# Designing a minibinder for an XRE family regulator

How can one small protein satisfy a surface that mixes oily side chains, charged groups and the exposed backbone of a strand? That is the problem posed by this site on an XRE family transcriptional regulator from Cyanophyceae.

Target sequence: MQSYYPWNTEAFVSWLRQELTHHDKQSLAAILRVPRHVLRAWLTEPIPSLTLAHLRAIASYKAWNLNQVTEWLGLQPAHVQELMDQAVAETRISLR

Starting binder, 63 residues: DAYEIVDEVLAQFGASFSNVILMLSFPDEDEDGEPIEVFLILFEDENGEERVIRLEIPESQLQ

This is the structural model for those sequences.
Amino acid sequence: MQSYYPWNTEAFVSWLRQELTHHDKQSLAAILRVPRHVLRAWLTEPIPSLTLAHLRAIASYKAWNLNQVTEWLGLQPAHVQELMDQAVAETRISLR
Amino acid sequence: DAYEIVDEVLAQFGASFSNVILMLSFPDEDEDGEPIEVFLILFEDENGEERVIRLEIPESQLQ
């Protein structure tokens, strides 16, 4: 799925590395509510895997709303829709 | 405008824009090929439960 939705992975990984200049891996993983092995995978994989819960933890840490995180990472609407569908059942409303 | 429609829909769930966690919109087509604008809205309803609405609005209703 990752190759289907291009997004700004460089912004994400660069941010992680910047945060690691003043957090150890255990502390940063706790802030982002992930096990340390997930944080390690984000730093080593070509395309990190992010869930809606991860994006919300990032938003909380940055003191941003979630829209700002999705814009920062350049997530396309179809990508955001998939993340929402994985997290919450959707109600469809069609006018006329 | 579209934001008035969104507000009315949110009100059906006892919510308002202050309860919106994430909202985005994009153009699409309905099953007949007619142009629509889609709003995906993640919000907290009156019971504190997180809900997602996919709201499809015909472009003919948008000005």

All structures and binding changes here are computed predictions, not observations. Each round alters the working design, the best so far, and is compared with it. Substitutions are always in the binder.

## Round 1

Q: Is Q61M likely to hurt the interaction with the target?

A: No, it is predicted to help. In a binder loop, Q61 only grazes target L95 and R96. Methionine settles against L95, although binder I5 loses that contact. A nonpolar side chain probably suits this leucine better than an amide does. Q61M is kept.

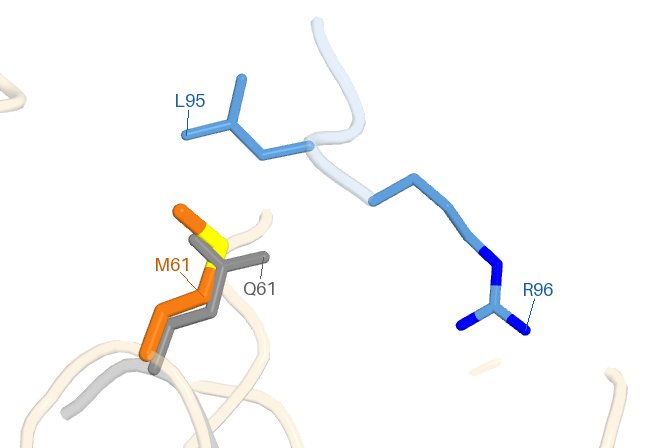
Q61M beside target L95 and R96, with the old side chain gray, the new one orange and target residues blue. Only one of the repeated predictions is pictured each time, with dashes for its possible hydrogen bonds; the discussion ignores those that don't recur across predictions.

## Round 2

Q: Would you expect E50Q to destabilise the complex?

A: Yes, the predicted loss is large. E50, on binder strand 3, forms a salt bridge with target R56. Glutamine is similar in size but neutral, and the model finds no reliable arrangement of the complex. The charge therefore seems important, and E50 stays.

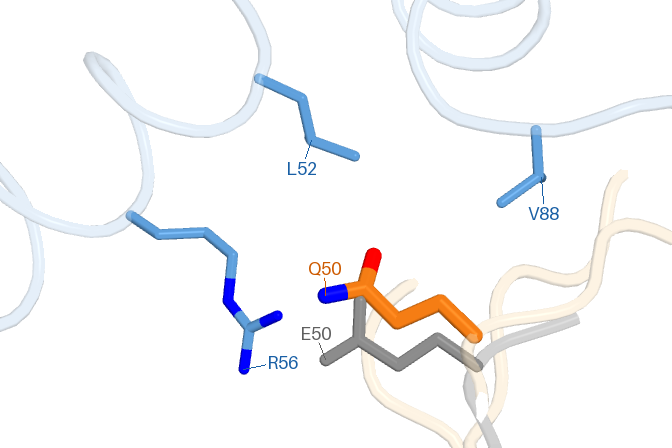
E50Q with target L52, R56 and V88.

## Round 3

Q: Does E56S damage the interface?

A: Yes, binding likely suffers. On strand 3, binder E56 packs against target R92 and S94, forming a salt bridge with the former and a hydrogen bond with the latter. Serine retains only the S94 packing and the backbone bonds to target I93 and L95. It is probably too short, and lacks the charge, to engage R92. E56 stays.

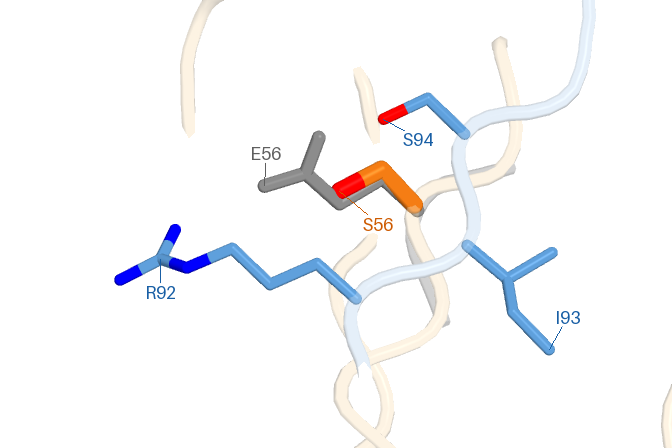
E56S with target R92, I93 and S94.

## Round 4

Q: Weaker or stronger: the binder with I21E?

A: Stronger, by prediction. I21, on binder strand 1, rests against target R56 without answering its charge. Glutamate forms a salt bridge with it and packs on target L66, while binder L42 gains contact with target L52. Another acid beside this arginine plausibly explains the gain. I21E joins the working design.

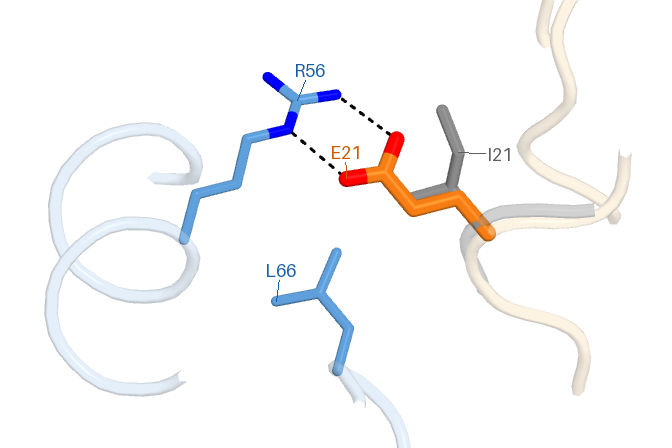
I21E with target R56 and L66.

## Round 5

Q: Gain, loss or no change from L24M?

A: A large predicted loss. L24, on strand 1, sits against target P77 and V80. Methionine also reaches target L75 and Q76, and binder V9 and F13 gain contacts with the target strand. However, binder E21 and L22 leave target L66, and L22 trades packing on target T70 for a backbone bond to target N67. The longer side chain may displace strand 1. L24 stays.

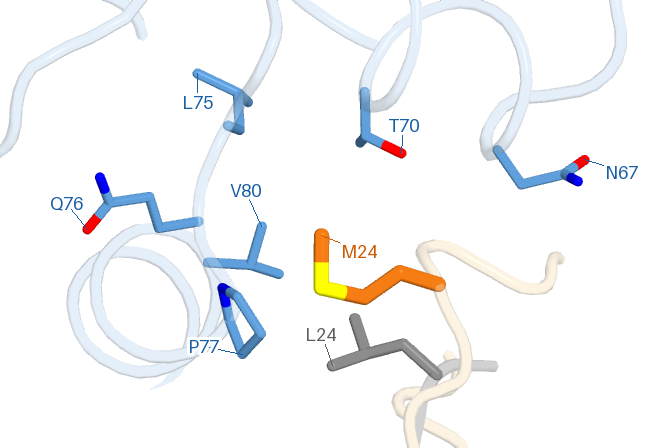
L24M with target N67, T70, L75, Q76, P77 and V80.

## Round 6

Q: Do L42F and R51M together compromise recognition of the target?

A: Yes, severely in the model. On strand 2, F42 extends leucine's contact with target L52 to target R56 and L66. Position 51, on strand 3, skims target V88 and T91 either way. Binder E21, L22 and M23 lose contacts with target L66, T70 and N67, respectively. The ring may crowd strand 1, but the substitutions cannot be judged separately. Neither is kept.

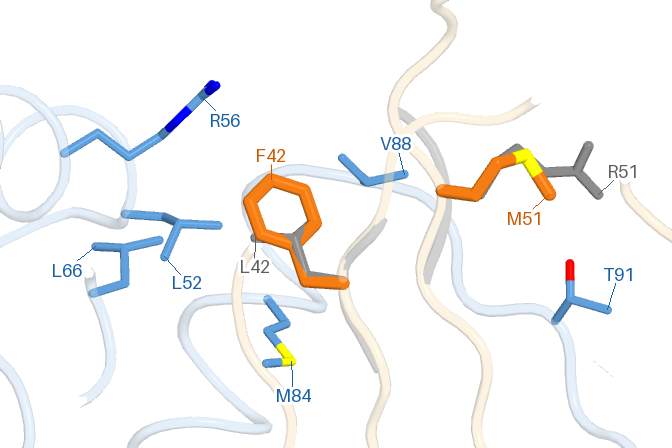
L42F and R51M with target L52, R56, L66, M84, V88 and T91.

## Round 7

Q: Is V52Y likely to hurt the interaction?

A: No, it should help, according to the model. V52, on strand 3, packs against target M84, V88 and E90, with a backbone bond to target T91. Tyrosine preserves these, reaches target D85 and hydrogen-bonds to D85 and E90. Those polar contacts may outweigh binder L22 losing touch with M84. V52Y is kept.

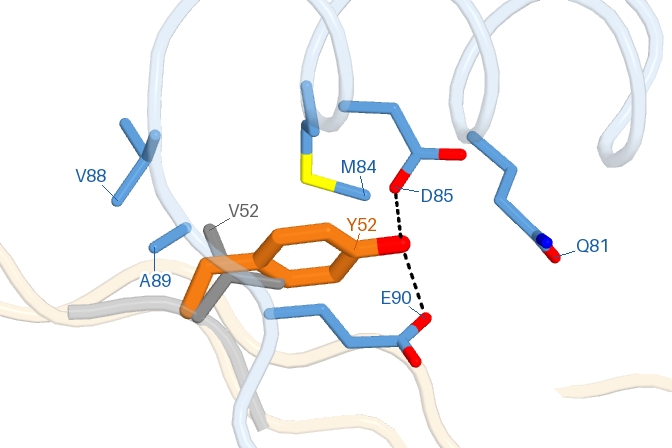
V52Y with target Q81, M84, D85, V88, A89 and E90.

## Round 8

Q: Would you expect I53N with I57W to destabilise the complex?

A: Yes, the prediction is far worse, with no dependable bound structure. On strand 3, binder I53 packs against target I93, while binder I57 just brushes target L95. Asparagine may remove useful nonpolar contact, or tryptophan may be too bulky; this pair cannot tell us which. Both are dropped.

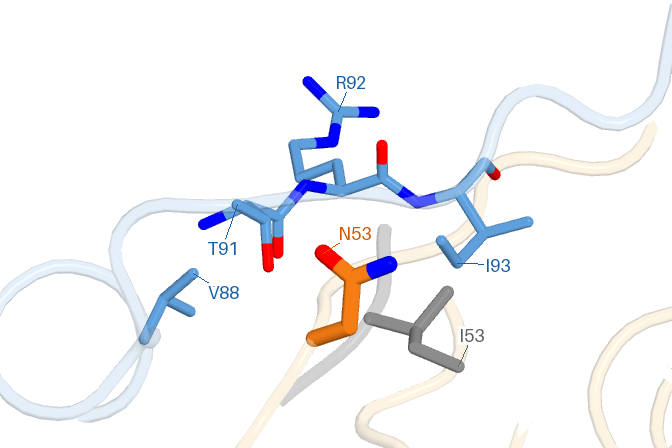
I53N with target V88, T91, R92 and I93.

## Round 9

Q: With Y52 now in the binder, does L24M damage the interface?

A: Yes, predicted binding suffers greatly. Methionine adds target Q76 to leucine's partners, P77 and V80. Binder L22 again leaves target L66 and takes over the backbone bond to target N67 from binder M23, which now packs on target L52 and L66. Binder R54 also loses target E90. Strand 1 again appears to shift, and L24 stays.

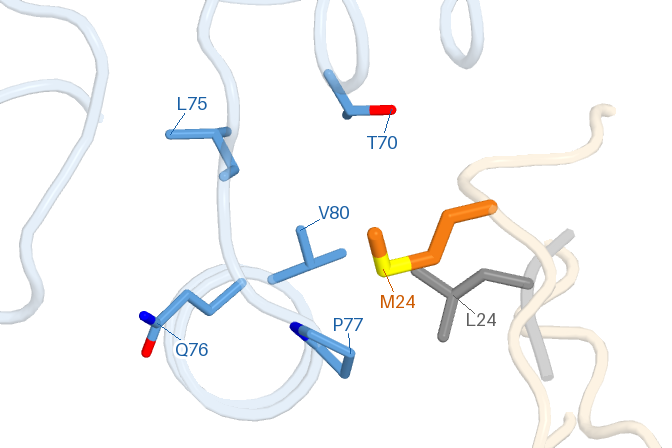
L24M with target T70, L75, Q76, P77 and V80.

## Round 10

Q: Weaker or stronger: the binder with Y52A and I53L?

A: Stronger, in the model. On strand 3, alanine gives up tyrosine's contacts with target M84, D85 and E90, retaining V88 packing and the backbone bond to T91. Next door, leucine keeps target I93 and adds packing on T91. The pair may fit the target strand better, though neither can be credited alone. Tyrosine's hydrogen bonds seem dispensable in this combination. Both substitutions are kept.

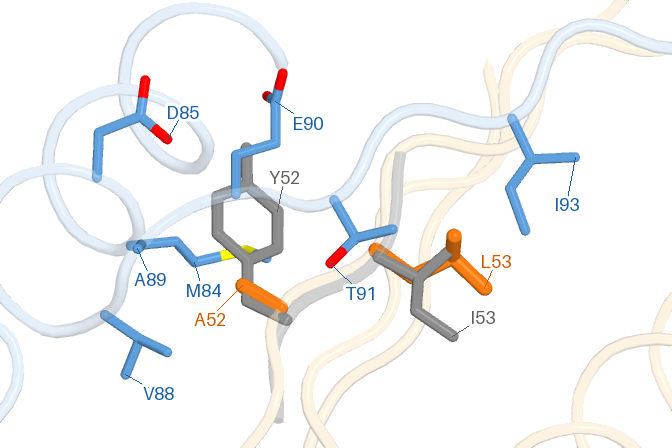
Y52A and I53L with target M84, D85, V88, A89, E90, T91 and I93.

## Round 11

Q: Gain, loss or no change from R54S?

A: A predicted loss. Binder R54, on strand 3, hydrogen-bonds to target Q81 but lies near the like charge of target R92. Serine removes both features, while retaining packing on target E90 and R92 and backbone bonds to T91 and I93. Reaching Q81 is apparently worth the possible repulsion. R54 stays.

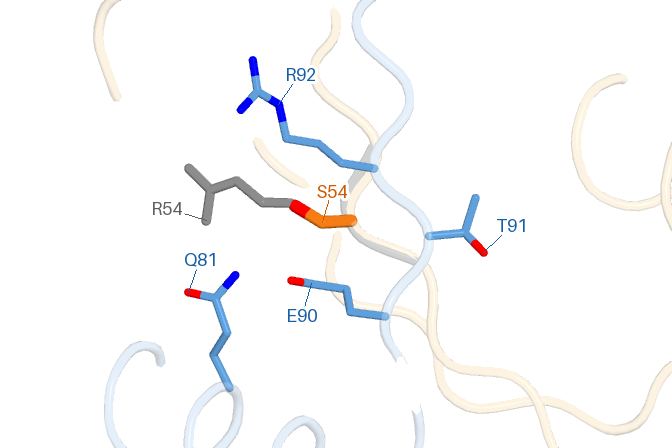
R54S with target Q81, E90, T91 and R92.

## Round 12

Q: With binder A52 and L53 in place, does L24M compromise recognition?

A: Yes, recognition is predicted to weaken. Methionine again touches target Q76 as well as P77 and V80. Binder L22 leaves target L66 and replaces binder M23 in bonding to target N67. Binder A52 loses target V88, while binder V9 and M23 gain contacts. Across three backgrounds, compact leucine seems to seat strand 1 better, so it stays.

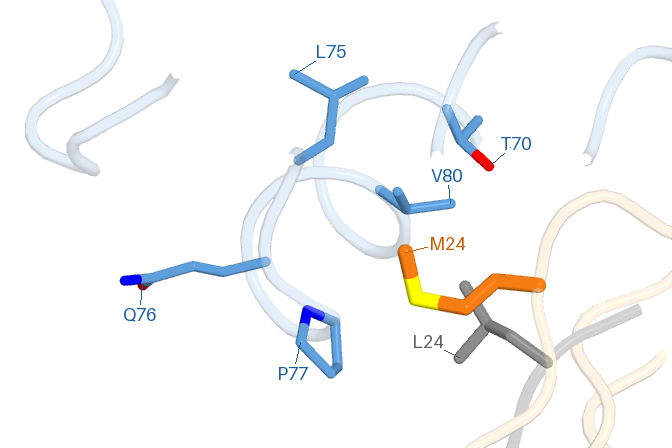
L24M with target T70, L75, Q76, P77 and V80.

## Round 13

Q: Is I41Y likely to hurt the interaction?

A: Yes, it likely does. On binder strand 2, either side chain makes only glancing contact with target M84, so direct contacts do not explain the result. Binder L22, L40 and A52 lose packing on target L66, Q81 and V88, respectively, while other contacts form, suggesting an indirect effect. I41 stays.

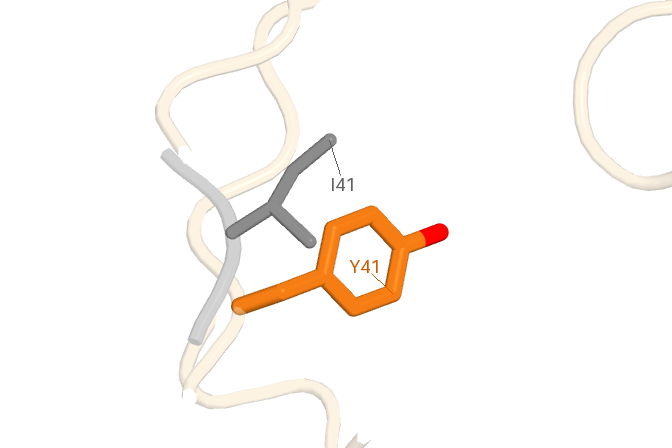
I41Y, with no target residue close enough to be drawn.

## Round 14

Q: Would you expect E21W to destabilise the complex?

A: Yes, the computed penalty is large. Binder E21, on strand 1, packs on target R56 and L66 and forms a salt bridge with R56. Tryptophan only skims target L66 and N67, and new packing of binder E50 on R56 does not compensate. As in round 4, this position appears to favor charge over hydrophobic bulk. E21 stays.

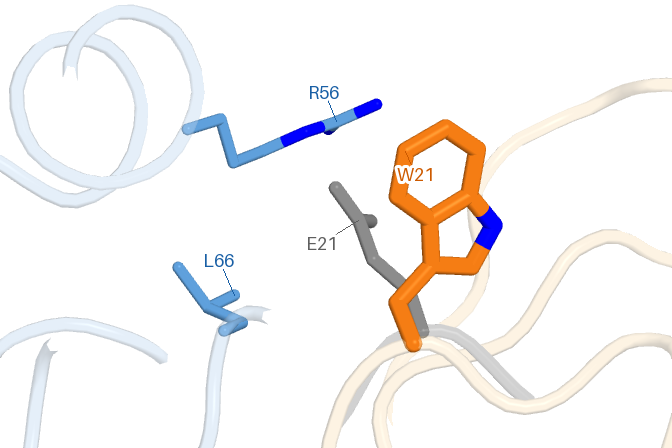
E21W with target R56 and L66.

## Round 15

Q: Do L40M and P58L together damage the interface?

A: Yes, binding likely suffers. On strand 2, M40 touches target Q81 and M84 just as leucine does. On strand 3, L58 keeps target R96 but exchanges proline's packing on target L95 for a backbone bond. Binder D30 gains a salt bridge with R96, and binder M61 packs against it. These contacts do not clearly explain the loss or assign it to either substitution. Both are dropped.

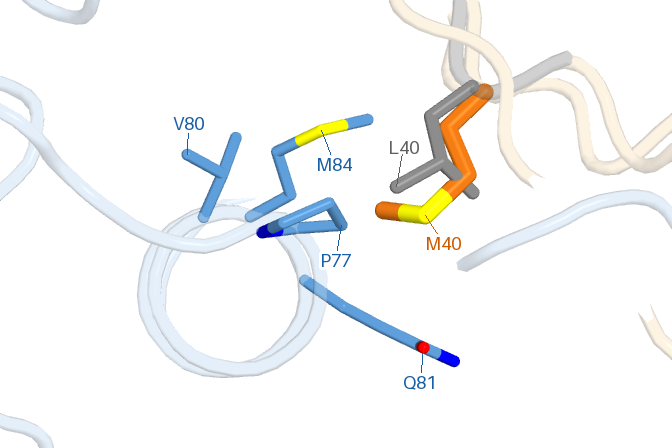
L40M with target P77, V80, Q81 and M84.

## Round 16

Q: Weaker or stronger: the binder with V9M and F26Q?

A: Weaker, by prediction. In binder helix 1, M9 packs on target I93, which valine scarcely reaches, while binder F13 moves from I93 to target T91. On strand 1, Q26 still touches target P77, but binder L24 loses it. Binder L40 shifts from target M84 to P77. An aromatic ring may suit proline better than an amide, though either substitution could be responsible. Neither is kept.

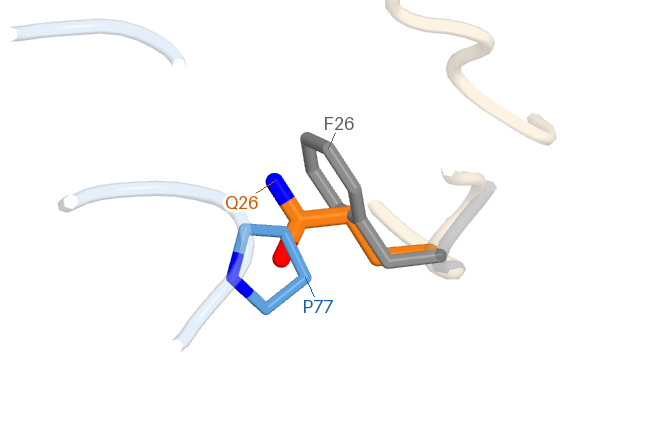
F26Q with target P77.

## Round 17

Q: Gain, loss or no change from L55I?

A: A predicted loss. Binder L55, on strand 3, packs against target I93 and L95. Isoleucine hardly reaches I93 and loses L95, although binder E56 gains packing on target R92. Branching closer to the backbone probably puts the same bulk in a less useful place. L55 stays.

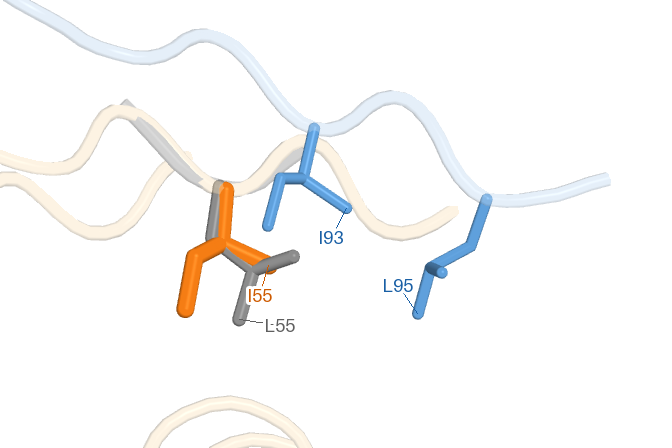
L55I with target I93 and L95.

## What this target wants

The best design comes from round 10. It carries I21E, V52A, I53L and Q61M, and is predicted to bind far better than the starting design.

Final sequence: DAYEIVDEVLAQFGASFSNVELMLSFPDEDEDGEPIEVFLILFEDENGEERALRLEIPESMLQ

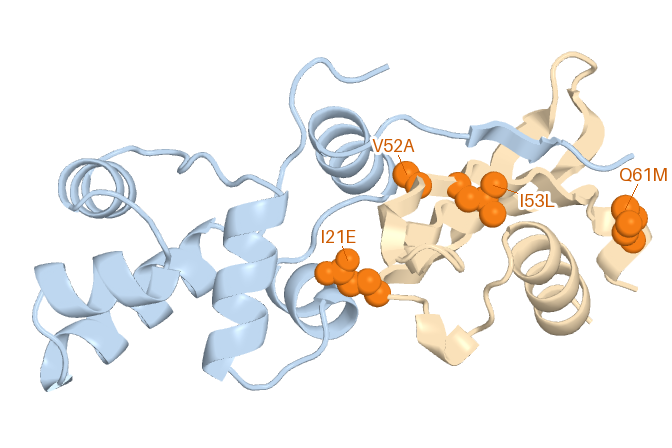
The final complex, with the target pale blue, the binder pale orange and side chains that differ from the start as orange spheres.

The predictions favor a binder strand paired with the target's, through backbone bonds from binder positions 52, 54 and 56 to target T91, I93 and L95. They favor acids at binder 21 and 50 for target R56, and at binder 56 for target R92. Arginine at binder 54 reaches target Q81.

Nonpolar side chains carry most of the rest. Binder F13, L53 and L55 cover target I93, while L55, P58 and M61 meet target L95. Binder L22, L24, F26, L40 and L42 lie against the target's helices. Position 52 accepts tyrosine, or alanine when paired with L53.

The predictions argue against removing those acids, shortening binder R54, or placing methionine at 24, tyrosine at 41 or isoleucine at 55. Extra contacts alone are a poor guide, since they often come at the expense of a neighbor's packing.